Scientist: The surface this nanobody covers on its target, a GCN5-related N-acetyltransferase from Shewanella, spans a helical stretch rich in aromatic residues and the neighbouring strands and loops.

The target sequence is: MDGLQLTSLELKAHSEADLPFLLQLYTSVRRDEFAAANWPESQLNLFLSEQFSAQYRYYCQHYSTDRFDIIYYQNQAVGRLFVDYWLDENQEIRIVDISLMPEYRGIGIASCLLEQLFIEAETLGLTVSIHVERNNPARALYERLGFKLKTQTDEVYLLMEWQAAS

The starting binder is: EVQLVESGGRLVRTGGSLRLSCAASGFIFSDGFMGWFRQAPGKEREVVAAISASGGRTWHADSVKGRFTISRDNAKNTVYLQMNSLKPEDTAVYYCAADAEDYEIRIFERYWGQGTQVTVSS

A model of the two together, with the target as the first chain:
Amino acid sequence: MDGLQLTSLELKAHSEADLPFLLQLYTSVRRDEFAAANWPESQLNLFLSEQFSAQYRYYCQHYSTDRFDIIYYQNQAVGRLFVDYWLDENQEIRIVDISLMPEYRGIGIASCLLEQLFIEAETLGLTVSIHVERNNPARALYERLGFKLKTQTDEVYLLMEWQAAS
Amino acid sequence: EVQLVESGGRLVRTGGSLRLSCAASGFIFSDGFMGWFRQAPGKEREVVAAISASGGRTWHADSVKGRFTISRDNAKNTVYLQMNSLKPEDTAVYYCAADAEDYEIRIFERYWGQGTQVTVSS
Repeated sequence: MDGLQLTSLELKAHSEADLPFLLQLYTSVRRDEFAAANWPESQLNLFLSEQFSAQYRYYCQHYSTDRFDIIYYQNQAVGRLFVDYWLDENQEIRIVDISLMPEYRGIGIASCLLEQLFIEAETLGLTVSIHVERNNPARALYERLGFKLKTQTDEVYLLMEWQAAS
Repeated sequence: EVQLVESGGRLVRTGGSLRLSCAASGFIFSDGFMGWFRQAPGKEREVVAAISASGGRTWHADSVKGRFTISRDNAKNTVYLQMNSLKPEDTAVYYCAADAEDYEIRIFERYWGQGTQVTVSS
């Protein structure tokens, strides 16, 4: 994990101008799942653009989007960190989505950003939560960072929670 | 709770036909893609066919083009996979999948059925 320059890591609120990047990012995350189908690139891109639009529409309808941020590293858009602050009943920060372009994974960016979020959560007296698919490889990262299973919401998705040490 | 329940898998002979069904409940059926995936023994799960919510657009893997057809019936909340000219290579557990909202836990994510076994004998 050498080479991460923390001073080069920034979050900026997304806008409509970022939608082409967000689609590119979405595609980079989902593309491998369809590799065996051997679809022409134009057909795969069309399919994934429709899926992205459905996801993005859902997010904008069901969450507050003021902390839907683009991750910048060395002045390049490299990912997204979408969070929603649930300050009423839940007293938690909900991670809606976190993802990185493939070439920026495994160098500590996600860990760094989540640790910064934990500091903010501790300062505000909040927990941090995320739903993770049971078979998602990223589950190991969340466990290493201190997330623990809070509730099995169904057979597929787990609600995981980070809490500051008491 | 989002649920996807497959049915129709069984043993058939090479050259035969099957129709798989996937009944969906617990979400707004018309908002996301649905698809069929399969997993043969010792292999990774692969997409077989997908159908969009936004106009009946369909995608089929090259290995099944011309033989398999995905369709959906929104009135019945059901997706189908018509499988013709079956080959031994089509032997797999077939899974229905959907990108769907789960309003109980406020996510929009992929859901999977339990799978149905299709076996094609020589």

Numbering runs sequentially along each chain, with no antibody scheme. What evidence do we have for comparing variants?

Colleague: Structures and binding outcomes alike are computed predictions, with no experiment behind them.

Scientist: Would I107L, in the binder's CDR3, make it better?

Colleague: Probably, yes, and it becomes the running best. Both side chains rest against target H131 and Y157. Position 107 loses its backbone hydrogen bond to target Y58, but new backbone bonds link binder D102 to target Y58, and binder F108 to target Q55 and Y59. Moving the side chain's branch outward may let the loop settle better.

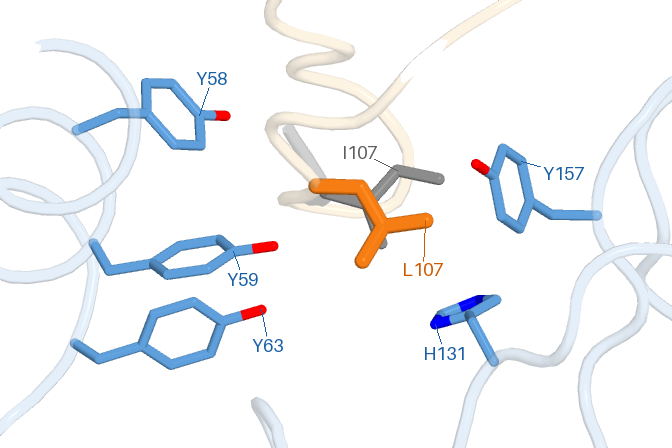
I107L, with the old side chain gray, the new one orange, and target Y58, Y59, Y63, H131 and Y157 blue. Each close-up shows one of several predicted models, with close polar atoms joined by dashes; the discussion ignores those that don't recur across predictions.

Scientist: True or false: R106Y, next door, would boost affinity.

Colleague: False; predicted affinity stays about level, so arginine remains. Tyrosine keeps the backbone hydrogen bond to target Y63, loses contact with target W86, and leans on target H62 instead of bonding to its backbone. The exchange seems roughly even.

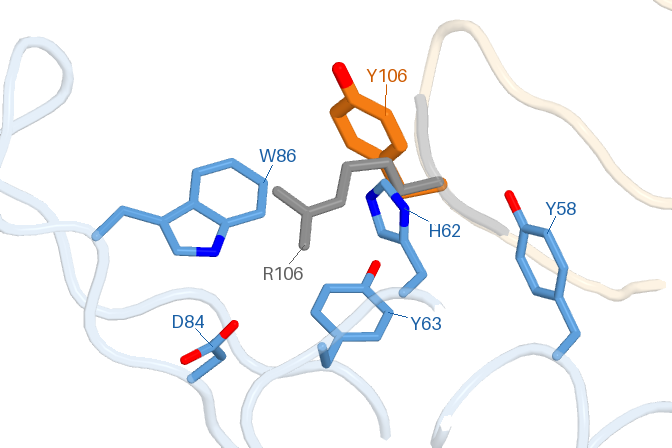
R106Y beside target H62, Y63 and W86.

Scientist: Would F108I, also in CDR3, be a gain or a loss for binding?

Colleague: A large predicted loss. Phenylalanine lies across target A54, Q55, Y58 and Y59, while its backbone bonds to Q55 and Y59. Isoleucine retains only the Y58 contact, and binder D99 loses its salt bridge to target R30. A shorter, branched side chain apparently cannot cover this helix as the flat ring does.

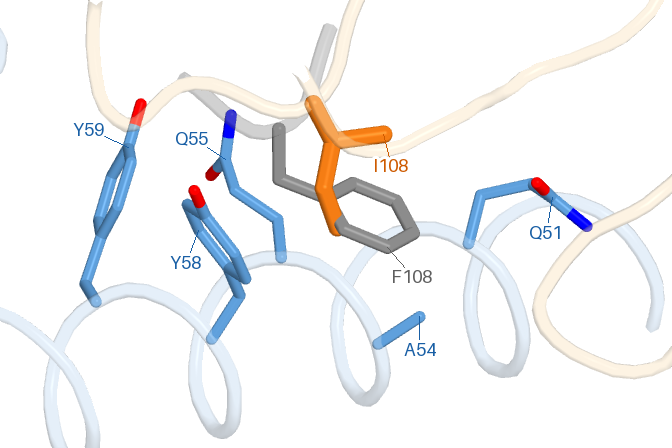
F108I beside target A54, Q55, Y58 and Y59.

Scientist: Would D31K, in CDR1, count as an affinity-maturing change?

Colleague: No, it sharply erodes predicted affinity. Aspartate forms a salt bridge with target R57, whereas the lysine variant cannot be placed reliably on the target. Repulsion between positive charges is plausible, but there are no dependable new contacts to check.

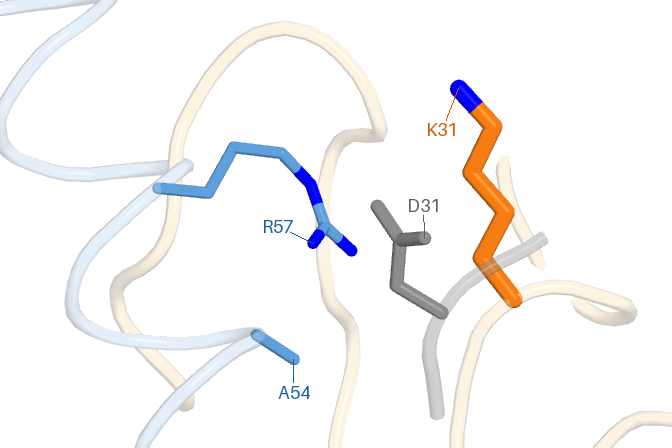
D31K laid onto the earlier design's pose, with target A54 and R57.

Scientist: Suppose I claim that D99T, in CDR3, beats the running best. Do you agree?

Colleague: I disagree; it is predicted to bind worse. Aspartate pairs with the charge of target R30 and hydrogen bonds to target Q51. Threonine only grazes Q51, so the likely cost is giving up those interactions without a replacement.

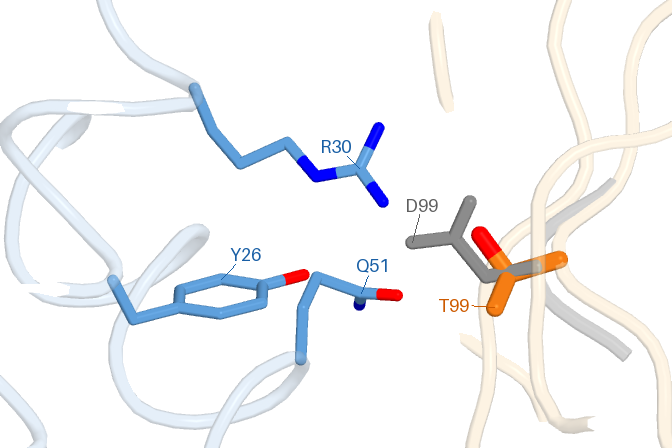
D99T beside target Y26, R30 and Q51.

Scientist: Is binding lower or higher after E101Y, in the same loop?

Colleague: Higher in the prediction, so it joins I107L in the running best. Glutamate touches only target Y58, while tyrosine spreads over target Y58, Y59 and H62. Binder D31 also gains a hydrogen bond to target Y58, though binder D102 and E109 lose hydrogen bonds. A ring seems to suit this aromatic patch better than a carboxylate.

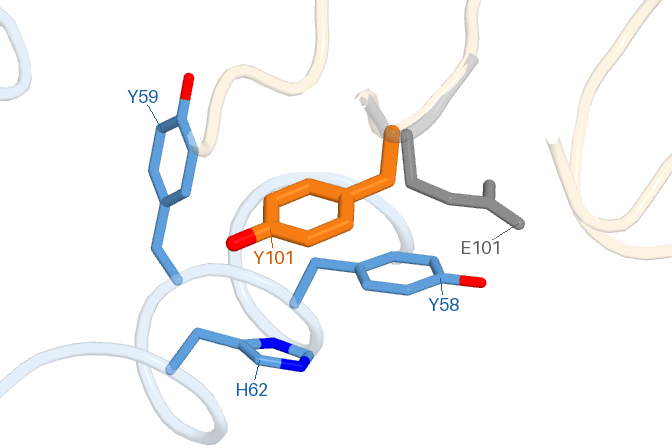
E101Y beside target Y58, Y59 and H62.

Scientist: Would S52T, in CDR2, improve the binder?

Colleague: Probably not; it looks worse. Serine just brushes target E50, and threonine presses against both F47 and E50 on the target. However, hydrogen bonds disappear between binder W59 and target Q43, and between binder D62 and target A37. The extra methyl group may shift how the neighbouring surface sits.

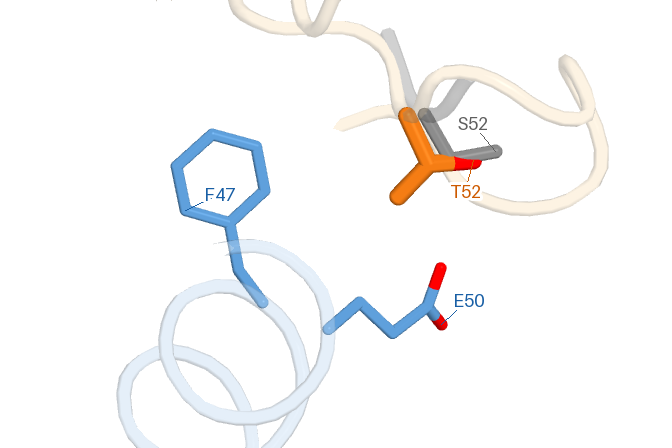
S52T beside target F47 and E50.

Scientist: True or false: R57G, in the binder's CDR2, would raise affinity.

Colleague: False; modelled affinity stays about level, and the change is set aside. In the running best, this arginine lies against target L46, while glycine makes no lasting contact. Other contacts come and go, but the side chain appears dispensable.

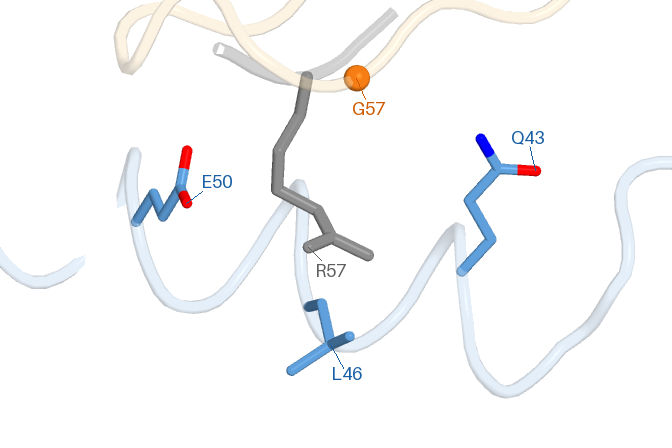
Binder R57G beside target Q43, L46 and E50.

Scientist: Back in CDR3, is R106P a gain or a loss?

Colleague: A large loss is predicted. Arginine bonds to the backbone of target H62, and its own backbone bonds to target Y63. With proline, no trustworthy bound arrangement emerges. Since tyrosine is tolerated here, I suspect the backbone: proline restricts its shape and lacks an amide hydrogen to donate.

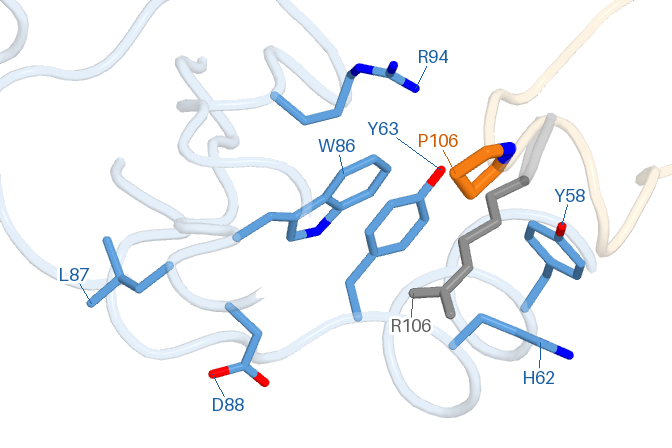
R106P with target H62, Y63, W86 and R94.

Scientist: Would D31L, in CDR1, mature affinity?

Colleague: No, computed affinity falls steeply. In the running best, aspartate touches and hydrogen bonds to target Y58. Leucine finds no stable partner, binder W59 loses interactions with target Q43 and F47, and binder H60 loses its bond to target W39. Together with the lysine trial, this suggests that a short, acidic side chain helps position the binder.

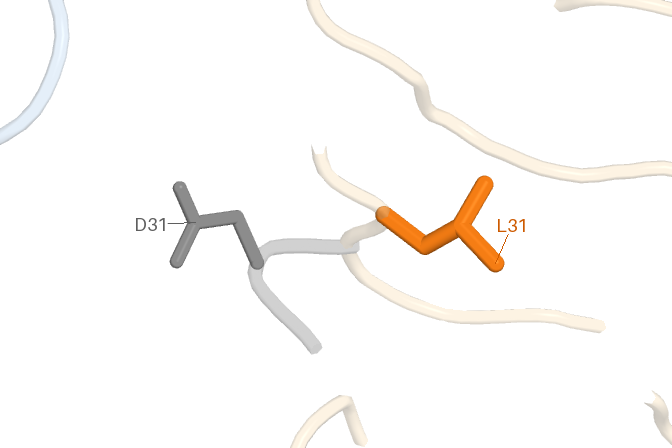
D31L, with the old binder laid onto the new pose and no target residue close enough to draw.

Scientist: My claim is that Y101F, in CDR3, binds better than the running best. Agree or disagree?

Colleague: Disagree; the predictions are about equal, and tyrosine stays. Phenylalanine covers the same target residues, Y58, Y59 and H62. That suggests the ring does the work and the hydroxyl adds little.

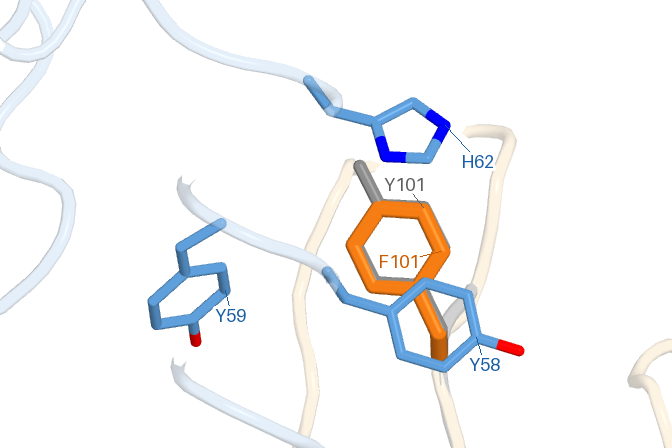
Y101F beside target Y58, Y59 and H62.

Scientist: Is binding lower or higher after S52R, in CDR2?

Colleague: Lower, as modelled. Arginine turns serine's faint contact with target E50 into a salt bridge, but binder W59, H60 and A61 lose interactions with target Q43, W39 and A37, respectively. As with threonine, a larger residue seems to gain local contact at the expense of the wider fit.

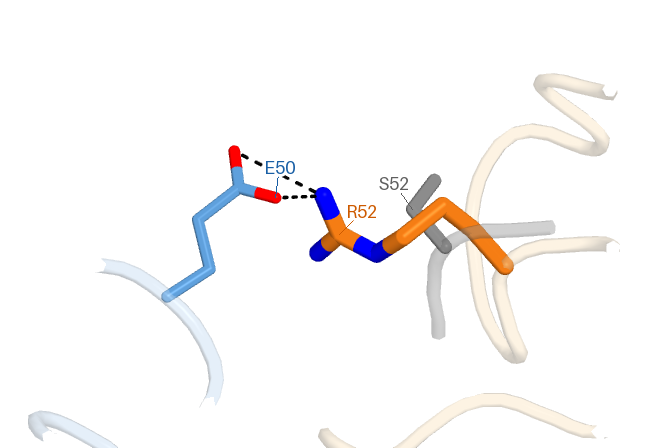
S52R beside target E50.

Scientist: Would D99Y, in CDR3, make the binder better?

Colleague: Probably, yes, and it is carried forward with I107L and E101Y. The salt bridge to target R30 goes, but tyrosine hydrogen bonds to target R30 and E33, nestles against both, and still touches target Q51. Binder R110 also no longer sits close to the like charge of target R30. Unlike threonine, tyrosine seems large enough to more than repay the lost charge pair.

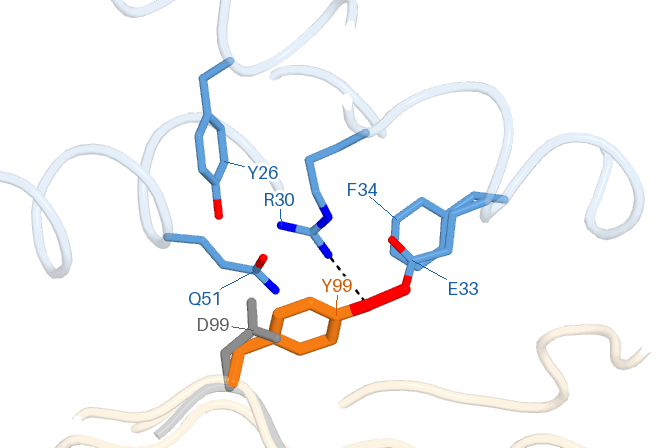
D99Y beside target R30, E33, F34 and Q51.

Scientist: True or false: R57F, in the binder's CDR2, would boost affinity.

Colleague: False; expected affinity is about level, so arginine is kept. In this running best it touches target L46 and forms a salt bridge with target E50. Phenylalanine instead meets target W39, Q43 and F47. With glycine also tolerated, neither set of contacts looks decisive.

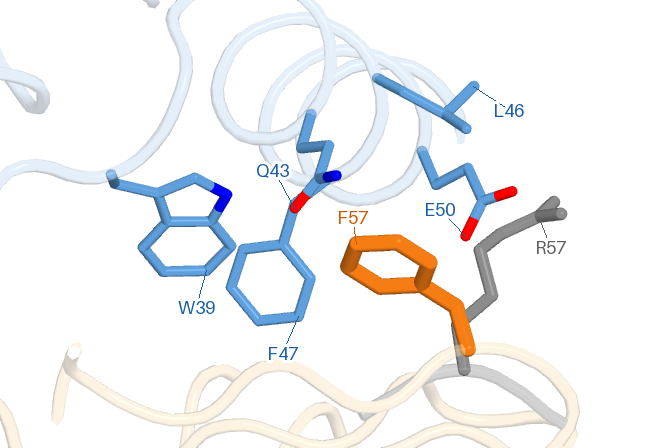
Binder R57F beside target W39, Q43, L46, F47 and E50.

Scientist: Would I28T, in CDR1, be a gain or a loss?

Colleague: Neither, by the prediction, and isoleucine stays. Both residues merely skim target Y58, so making this position smaller and more polar probably alters little at the interface.

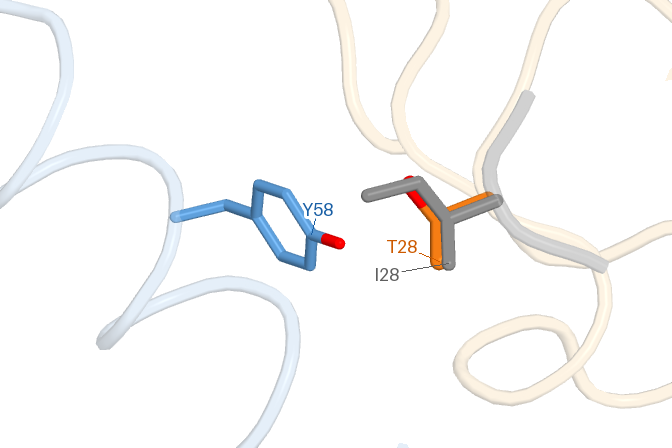
I28T beside target Y58.

Scientist: Is Y99F, in CDR3, an affinity-maturing change?

Colleague: No, predicted affinity stays essentially flat, and tyrosine is retained. Phenylalanine gives up the hydrogen bonds to target R30 and E33, along with the E33 contact, but still lies against target R30 and Q51. The benefit at this position therefore seems to come mainly from the ring.

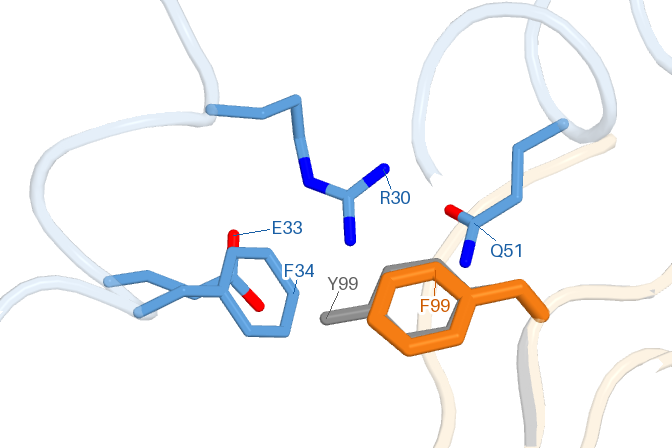
Y99F beside target R30, E33, F34 and Q51.

Scientist: Would you agree that D102R, also in CDR3, improves on the running best?

Colleague: I disagree; it is expected to bind worse. Aspartate sits near the like charge of target D154, and arginine makes a salt bridge there, so the local contacts don't explain the result. The cost may lie elsewhere: binder Y103 leaves target Y58, and binder W112 loses its hydrogen bond to target E133.

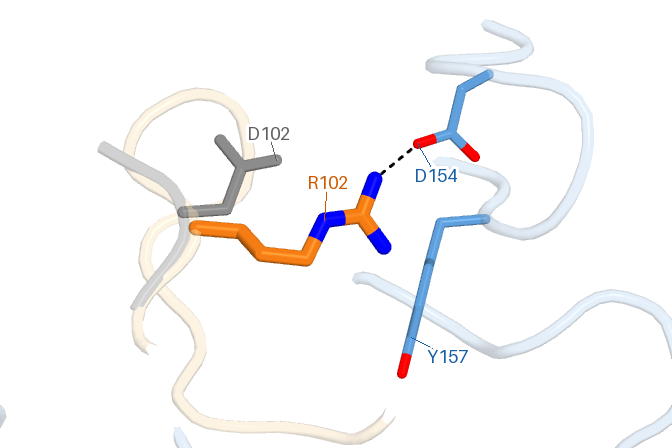
D102R beside target D154 and Y157.

Scientist: Is binding lower or higher after F108L, in the same loop?

Colleague: Far lower in the prediction. Leucine preserves both backbone hydrogen bonds and the contacts with target A54, Q55 and Y58, losing only the packing against target Y59. That seems little for so large a drop, but isoleucine loses it too, which suggests that the ring's shape and reach matter.

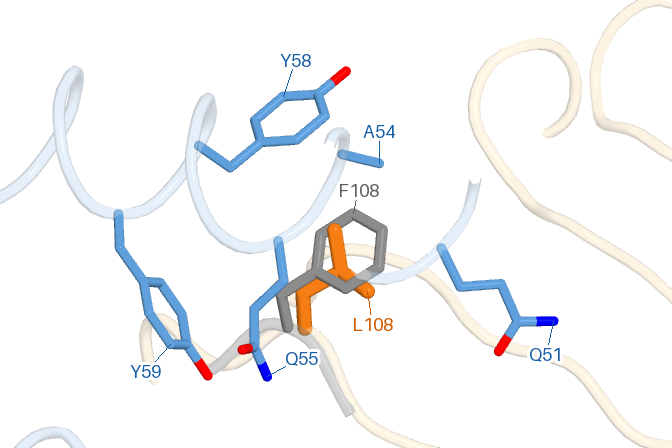
F108L beside target A54, Q55, Y58 and Y59.

Scientist: Which design ranks best overall?

Colleague: The one combining D99Y, E101Y and I107L. It is predicted to bind far better than the start, and its interface is modelled with confidence.

Its sequence is: EVQLVESGGRLVRTGGSLRLSCAASGFIFSDGFMGWFRQAPGKEREVVAAISASGGRTWHADSVKGRFTISRDNAKNTVYLQMNSLKPEDTAVYYCAAYAYDYEIRLFERYWGQGTQVTVSS

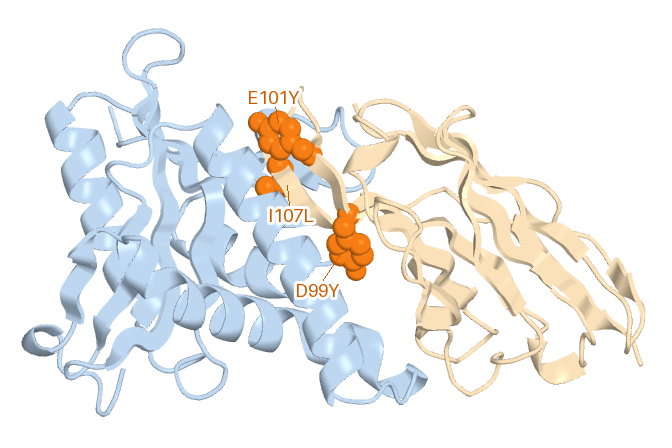
The whole final complex, with the target pale blue, the binder pale orange, and side chains that differ from the start as orange spheres.

Scientist: What does this target want from a binder?

Colleague: The predictions favor a CDR3 that lays aromatic rings on the target's helices. That means phenylalanine at binder 108 against target A54, Q55, Y58 and Y59, and either tyrosine or phenylalanine at binder 99 and 101. The ring at 99 meets target R30 and Q51, and the ring at 101 meets target Y58, Y59 and H62. Elsewhere on the binder, they favor leucine over isoleucine at 107, aspartate at 31 and a small serine at 52. Position 106 accepts arginine or tyrosine, and 28 and 57 tolerate the changes tried.

They disfavor aliphatic replacements at binder 108, proline at 106, lysine or leucine at 31, and threonine at 52 or 99. They also disfavor arginine at binder 52 or 102, where a new salt bridge comes with lost contacts elsewhere in the interface.